Side-chain changes in a minibinder against a DUF3224 protein

The target was a DUF3224 domain-containing protein from Actinomycetes.

Target sequence: MTDDAPFIAPFEIIGWEQSSYGDEGERSELARVTVTKVFTGDIEGESAAELLMASNPVGAGYVASELFTGVIGGRAGSLVIQHGGLAEGDDGHSFGSIVPGSGTGALAGARGEAIYANNEEGHTLTLTLRFVDEG

Starting binder sequence: DEIIEELREIAIDFAREALGDDAEVDVEVEEDEERKTYRIRLDAEAESDRGHPIKGTVELRVSQASSPERVRRRYRSIGIFMNQ

In silico complex, binder last:
Amino acid sequence: MTDDAPFIAPFEIIGWEQSSYGDEGERSELARVTVTKVFTGDIEGESAAELLMASNPVGAGYVASELFTGVIGGRAGSLVIQHGGLAEGDDGHSFGSIVPGSGTGALAGARGEAIYANNEEGHTLTLTLRFVDEG
Amino acid sequence: DEIIEELREIAIDFAREALGDDAEVDVEVEEDEERKTYRIRLDAEAESDRGHPIKGTVELRVSQASSPERVRRRYRSIGIFMNQ
Repeated sequence: MTDDAPFIAPFEIIGWEQSSYGDEGERSELARVTVTKVFTGDIEGESAAELLMASNPVGAGYVASELFTGVIGGRAGSLVIQHGGLAEGDDGHSFGSIVPGSGTGALAGARGEAIYANNEEGHTLTLTLRFVDEG
Repeated sequence: DEIIEELREIAIDFAREALGDDAEVDVEVEEDEERKTYRIRLDAEAESDRGHPIKGTVELRVSQASSPERVRRRYRSIGIFMNQ
């Protein structure tokens, strides 16, 4: 069964650990980052993400794999979101999806898209959920 | 000597812009003569607006030929992407 349930929730970044892995002198700086977050509201819990970043004088980009554990819309469990973004000046594009089959507990069968944003309201995650029957 | 102190100031400024003036900041700068680089290790701790402890660690290697402005830009890029 499929059920769409868009959620918008604030989060705070409470930890980051960054180190470079590219060669010195390369056009783009390459970094590994570990990020931890705390979510409140309709998405309540914590997450840990591993990021790979590239940046240079013209633009930047990242990809991330993020494990969330907590409660979404009253459903307790965990799931993995993979997301990323690219930026050049003020132009930006981002994407994110729940890794199929990653949901546990009451989040089993979760599917959907994720948008991470930082605006006047601060950091927010918009998560569109649907559920499938995994047998 | 003066270059190392400038690098320390740049890292401290970044940490305080990112985490606030009350952040606890520790910066170590090590020179690598063989590679002609500096290694800048920044460790910072603070408290979020909602009272959660925040901990950040950033390590950069910079060429001894890098300008202070280039180093500031590298830290600024970190701050922008950590907001995602």

All structures were computed rather than measured, and the effect of each change was inferred from how a prediction model rated the interface.

The first variant, p.Ile78Thr, altered a residue in the binder's second helix that lay against target Gln18. It was expected to enhance affinity and became the parent. Threonine hydrogen-bonded to Gln18 and rested on target Trp16, so its hydroxyl and methyl groups probably suited this mixed polar and aromatic surface.

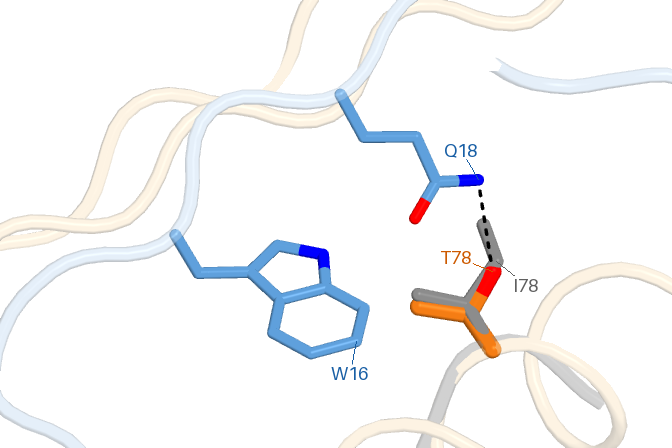
The change p.Ile78Thr beside target Trp16 and Gln18, with the old side chain gray, the new one orange and target residues blue. Here and below, any dashes link polar atoms that lie close in one sampled model; the discussion ignores those that don't recur across predictions.

In p.Arg50Gly/p.Phe81His, the original loop arginine had touched target Glu12 and Thr40, and the helical phenylalanine had covered target Trp16, Met53, Ala60, Gly61 and Tyr62. Predicted affinity was essentially unchanged, and the parent stayed. Gly50 made a backbone hydrogen bond to Glu12, while His81 found no stable partner. The contacts did not explain why these losses cost so little.

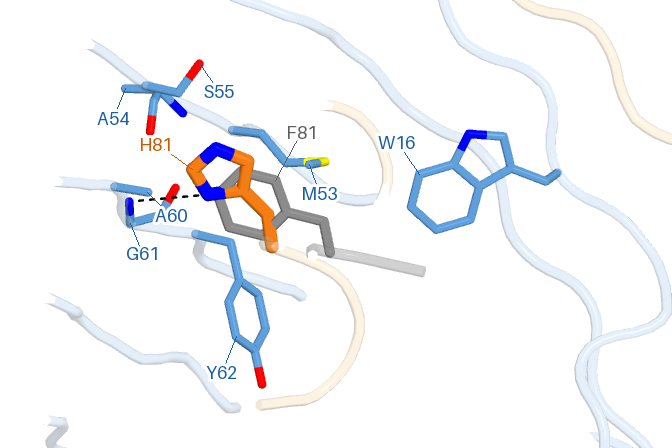
The change p.Phe81His near target Trp16, Met53, Ala60 and Tyr62.

The variant p.Ile54Val/p.Lys55Pro/p.Gly56Leu altered the binder's third strand. Ile54 had leaned on target Ile14, Lys55 had paired its backbone with target Ile14 and Trp16, and Gly56 had grazed Trp16. This was a poorer predicted binder and was dropped. Val54 still met Ile14 and Leu56 reached Trp16, but Pro55 lost the backbone bond to Ile14. Proline has no amide hydrogen to donate, which likely weakened the strand pairing.

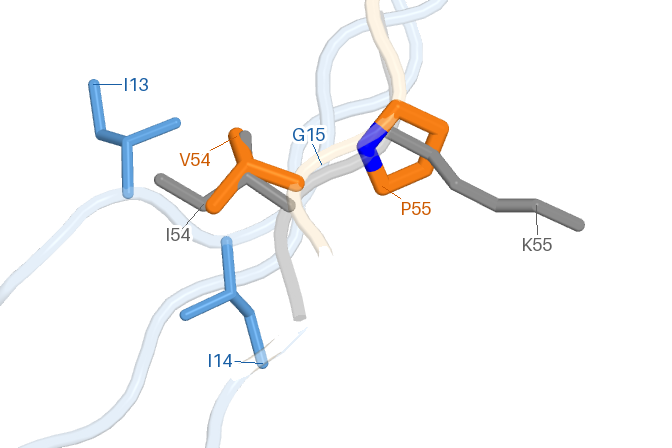
The changes p.Lys55Pro and p.Ile54Val beside target Ile13, Ile14 and Gly15.

Before p.Thr57Ser/p.Ser77Thr/p.Met82Gln, binder Thr57 had paired with target Trp16 and Gln18 and touched Glu17. On the helix, Ser77 had brushed target Ser55, and Met82 had lain on Trp16. The set was computed to be neutral and was not kept. Side-chain contacts with Glu17 and Trp16 disappeared, but Ser57 preserved the backbone pairing, which perhaps mattered more.

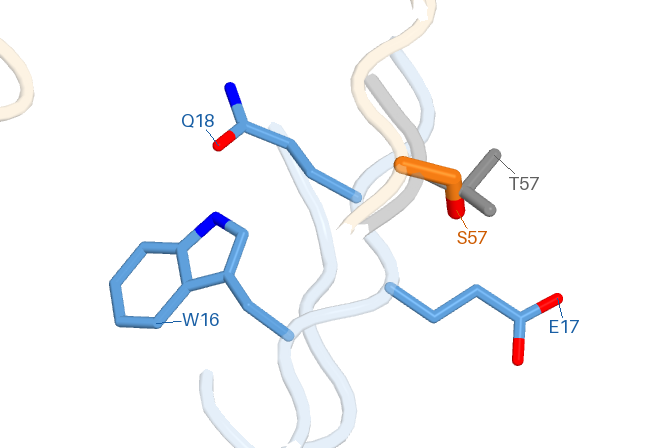
The change p.Thr57Ser beside target Trp16, Glu17 and Gln18.

Next, p.Asp49Lys/p.Ile54Asn/p.Phe81Gln replaced a loop aspartate at the fringe of target Glu12, the isoleucine on target Ile14 and the ring over the target's Met53 and Tyr62 patch. It was expected to reduce affinity sharply and was discarded. Lys49 and Asn54 made only glancing contact, and Gln81 held none consistently. Removing hydrophobic cover from both sites at once was the probable cause.

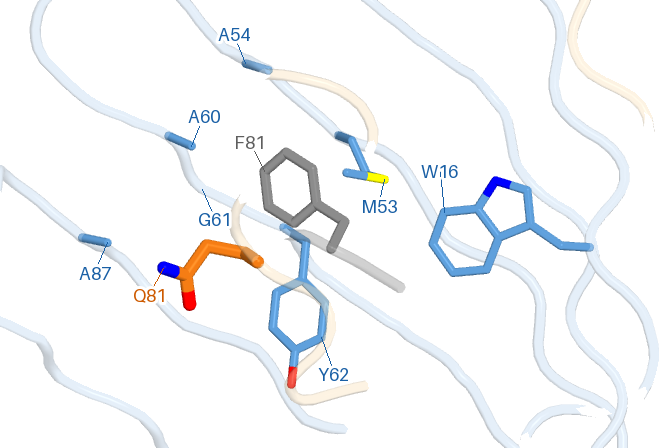
The change p.Phe81Gln near target Trp16, Met53, Ala60 and Tyr62.

With p.Arg50Tyr/p.Ile54Tyr, tyrosines replaced the binder residues on target Glu12 and Thr40 and on target Ile14. The pair was computed to be unfavorable, so the parent remained. Tyr50 kept Glu12 but lost Thr40, and Tyr54 spread across target Ile13, Ile14 and Trp16. Since glycine had been tolerated at position 50, poorly fitting rings seemed a likelier reason than the lost bond to Thr40.

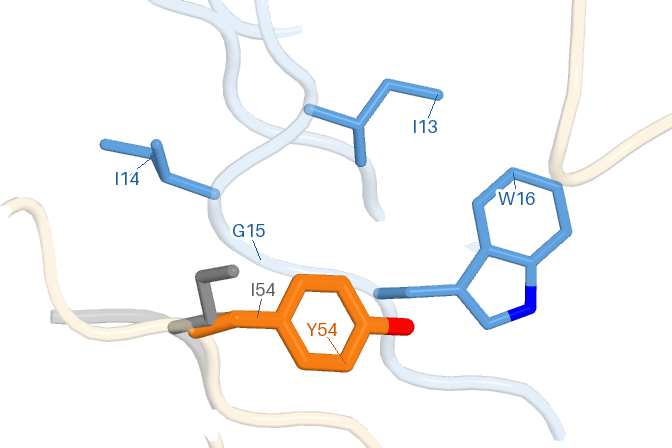
The change p.Ile54Tyr along target Ile13 to Trp16.

In p.Arg74Gln/p.Ser77Ala, the helix gave up an arginine salt-bridged to target Glu29 and a serine just within reach of target Ser55. The result was a far better predicted binder and the new parent. Gln74 still lay against Glu29, and Ala77 sat lightly by target Met53, Ser55 and Ala60. Elsewhere, binder Glu59 and Arg61 gained backbone bonds to target Ser20, and Arg70 bonded to the backbone of target Glu24. Smaller side chains may have let the binder settle more fully, though neither change could be credited alone.

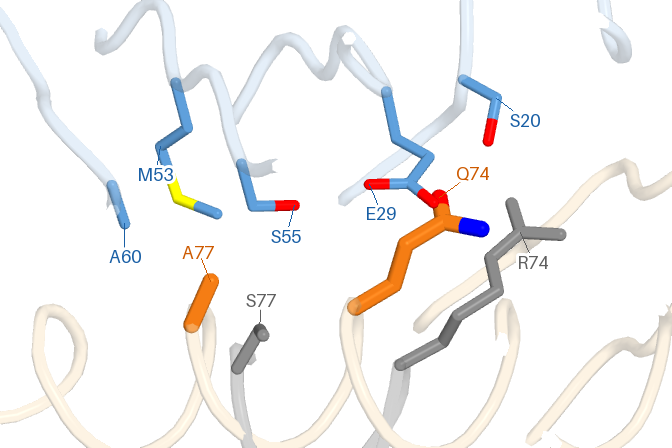
The changes p.Arg74Gln and p.Ser77Ala near target Ser20, Glu29, Met53, Ser55 and Ala60.

The strand residues replaced in p.Pro53Ile/p.Ile54Val had both met target Ile14, the proline only marginally. Computed affinity hardly moved, and the parent was retained. Both new residues reproduced the old contacts, suggesting that valine was large enough at position 54.

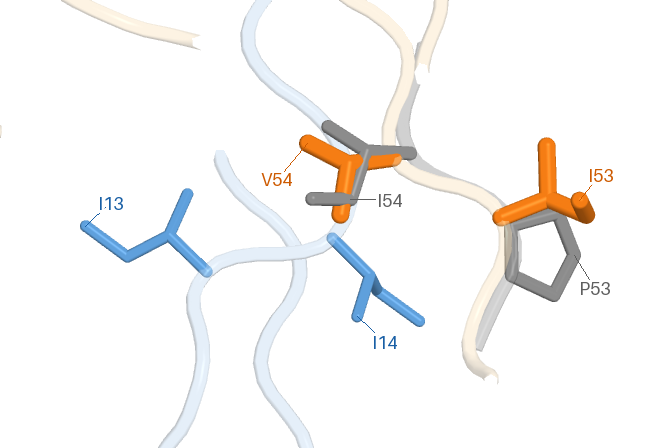
The changes p.Ile54Val and p.Pro53Ile beside target Ile13 and Ile14.

For p.Leu60Phe/p.Arg73Lys/p.Ala77Val, strand residue Leu60 had skimmed target Gln18 and Ser20. Helix residue Arg73 had formed a salt bridge with target Glu29 and lain along Asn56 and Pro57, while Ala77 faced target Ser55 and Ala60. The combination was computed to be strongly unfavorable and was rejected. Phe60 added little, Lys73 lost the salt bridge, and Val77 pressed on Ser55 and Ala60. Lysine's shorter reach, crowding by the larger residues, or both could have been responsible.

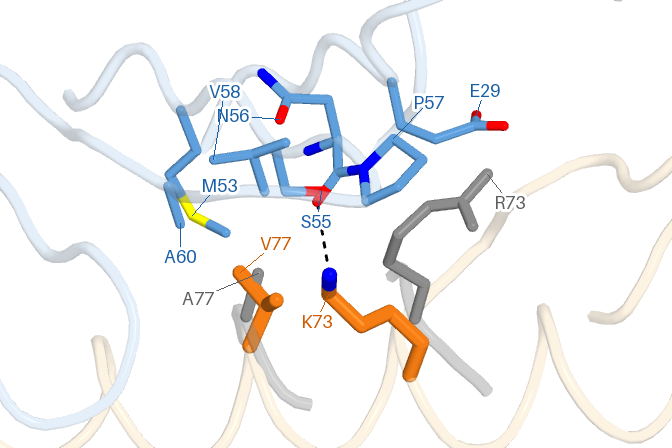
The changes p.Arg73Lys and p.Ala77Val near target Glu29, Ser55, Asn56, Pro57 and Ala60.

The variant p.Val58Thr/p.Gln74His/p.Phe81Ile changed the binder residues resting on target Gln18, Glu29 and the Met53 patch, respectively. It was a much poorer predicted binder and was set aside. Thr58 kept Gln18, His74 touched target Ser20 and hydrogen-bonded to Glu29, and Ile81 met target Leu51, Met53 and Tyr62 but left Ala60 and Gly61. Binder Arg73 lost its salt bridge, possibly because histidine disturbed the arrangement around Glu29.

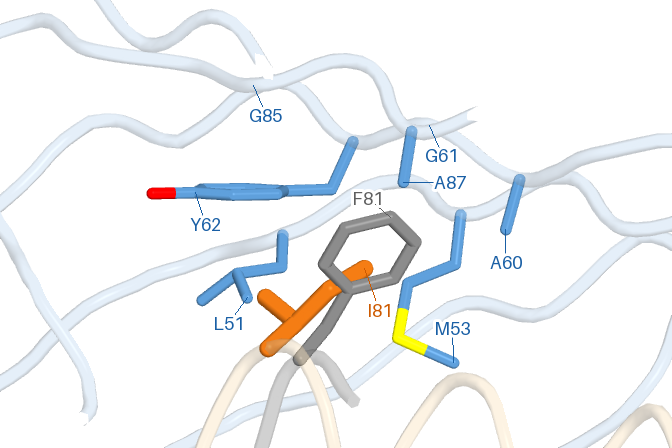
The change p.Phe81Ile among target Leu51, Met53, Ala60, Gly61 and Tyr62.

In p.Pro53Ile/p.Gly56Leu/p.Arg61Leu, the old proline and glycine had only skirted target Ile14 and Trp16. The arginine had bonded to target Ser20 and Gly22 and formed a salt bridge with Glu24. This variant was expected to enhance affinity, and all its changes passed into the parent. Ile53 remained peripheral, Leu61 kept only the backbone bond to Ser20, and Leu56 settled against Trp16. Covering the tryptophan and replacing proline and glycine with better strand formers plausibly helped, although the contributions were not separated.

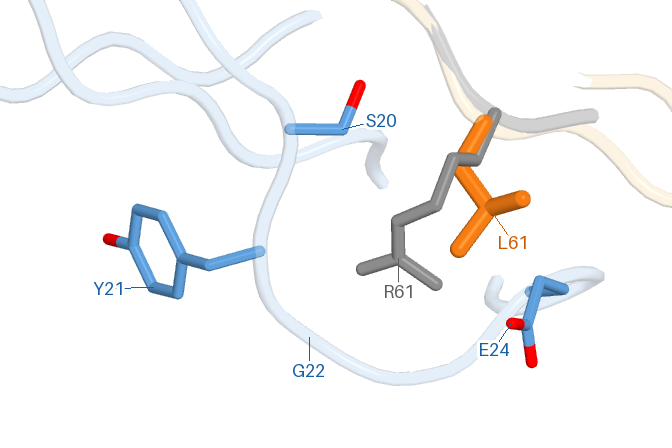
The change p.Arg61Leu beside target Ser20, Tyr21, Gly22 and Glu24.

Then p.Ala77Ser/p.Phe81Gln replaced the binder alanine near target Ser55 and the ring on target Met53, Ala60, Gly61 and Tyr62. The pair was computed to be unfavorable and went no further. Ser77 hydrogen-bonded to Ser55, and Gln81 touched target Trp16, Met53 and Tyr62. Polar groups pay to shed water, and the new bond probably did not repay that cost on a largely nonpolar patch.

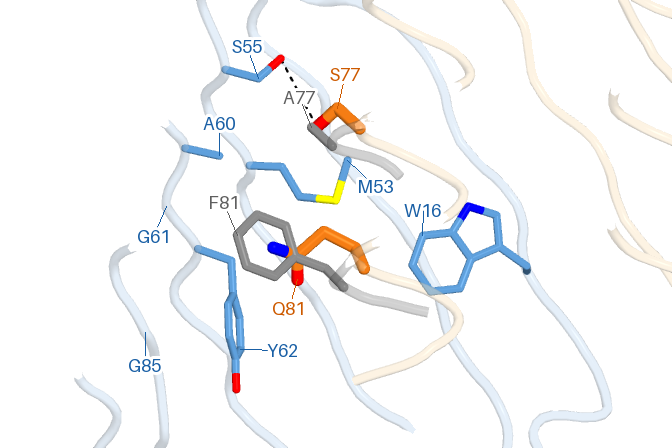
The changes p.Phe81Gln and p.Ala77Ser near target Trp16, Met53, Ser55, Ala60 and Tyr62.

Ahead of p.Ile54His/p.Glu59Arg/p.Ala77Pro, binder Ile54 had sat on target Ile14, Glu59 had paired with the backbone of target Gln18 and Ser20, and Ala77 had bordered target Ala60. A large reduction in affinity was expected, and the parent stood. The binder shifted: His54 moved to target Glu12 and Ile13, Arg59 paired with target Trp16 and Gln18, and Pro77 lost steady contact. The strand had apparently slipped out of register, perhaps through loss of the hydrophobic anchor or distortion of the helix by proline.

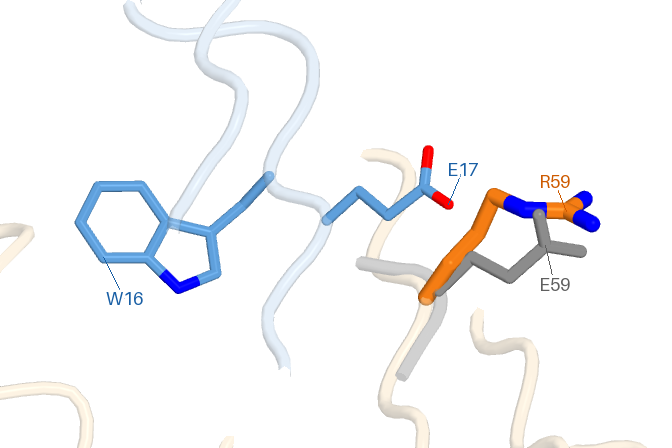
The change p.Glu59Arg near target Trp16 and Glu17, with the old binder laid onto the new pose.

On its own, p.Gln74Phe replaced the binder glutamine lying against target Glu29. It produced a far poorer predicted binder and was not adopted. The ring touched target Gln18, Ser20, Glu29 and Ala31, while binder Arg70 lost its hold on target Gly25. A bulky nonpolar group likely fitted badly in this polar site, despite its broader contact.

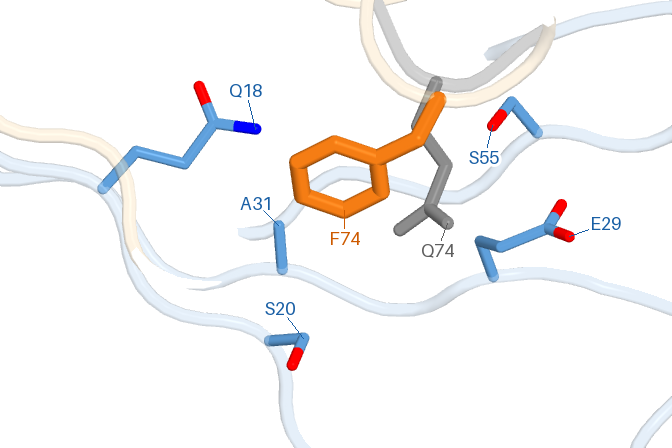
The change p.Gln74Phe among target Gln18, Ser20, Glu29 and Ala31.

The variant p.Ile54Val/p.Arg73Lys shortened the binder residue on target Ile14 and the one spanning target Glu29, Asn56 and Pro57. It was expected to reduce affinity, leaving the parent in place. Val54 kept Ile14, but Lys73 lost the salt bridge and merely grazed Pro57. Because valine had been tolerated earlier, lysine was the likelier cause.

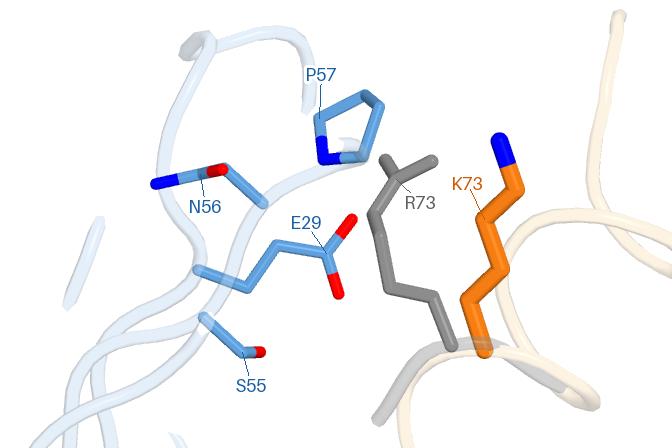
The change p.Arg73Lys near target Glu29, Asn56 and Pro57.

In p.Lys55Phe/p.Leu60Arg/p.Arg70Ala, the original lysine had paired with target Ile14 and Trp16, and the leucine had lain near target Gln18 and Ser20. The helical arginine had bonded to the backbone of target Gly25 and Glu26 and formed a salt bridge with Glu29. These changes were computed to be unfavorable and were not retained. Phe55 preserved the pairing, but Ala70 let go of the target. Arg60 formed a salt bridge with Glu29 while binder Arg73 lost its own, so the relocated charge seemingly could not replace the original network.

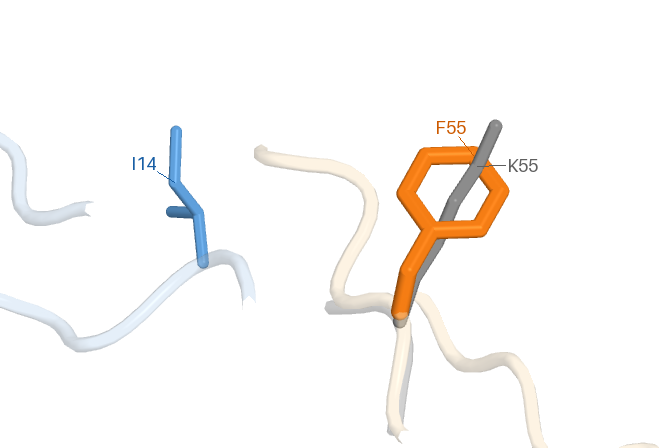
The change p.Lys55Phe beside target Ile14.

The best design carried p.Pro53Ile/p.Gly56Leu/p.Arg61Leu/p.Arg74Gln/p.Ser77Ala/p.Ile78Thr. It was a far better predicted binder than the starting design, with a confidently modelled interface.

Best binder sequence: DEIIEELREIAIDFAREALGDDAEVDVEVEEDEERKTYRIRLDAEAESDRGHIIKLTVELLVSQASSPERVRRQYRATGIFMNQ

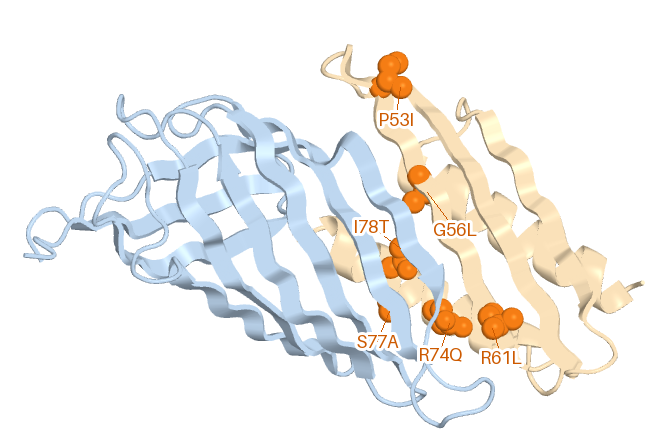
The whole final complex, with the target pale blue, the binder pale orange and side chains that differ from the start as orange spheres.

Overall, the predictions favored a binder strand paired through positions 55, 57 and 59 with the target backbone from Ile14 to Ser20. They favored isoleucine or valine at binder position 54 on target Ile14, and leucine at 56 on target Trp16. On the binder helix, they preferred arginines at 70 and 73 around target Glu29, glutamine at 74, a small alanine at 77, and threonine at 78 between target Trp16 and Gln18. Phenylalanine at 81 suited the target's Met53 and Tyr62 patch, although one variant with histidine there was tolerated.

The predictions argued against proline at binder positions 55 and 77, polar or aromatic residues at 54, lysine at 73, rings at 74 and glutamine at 81. Only the changes to Thr78 and Phe74 were tested alone, so the other preferences rested on combinations.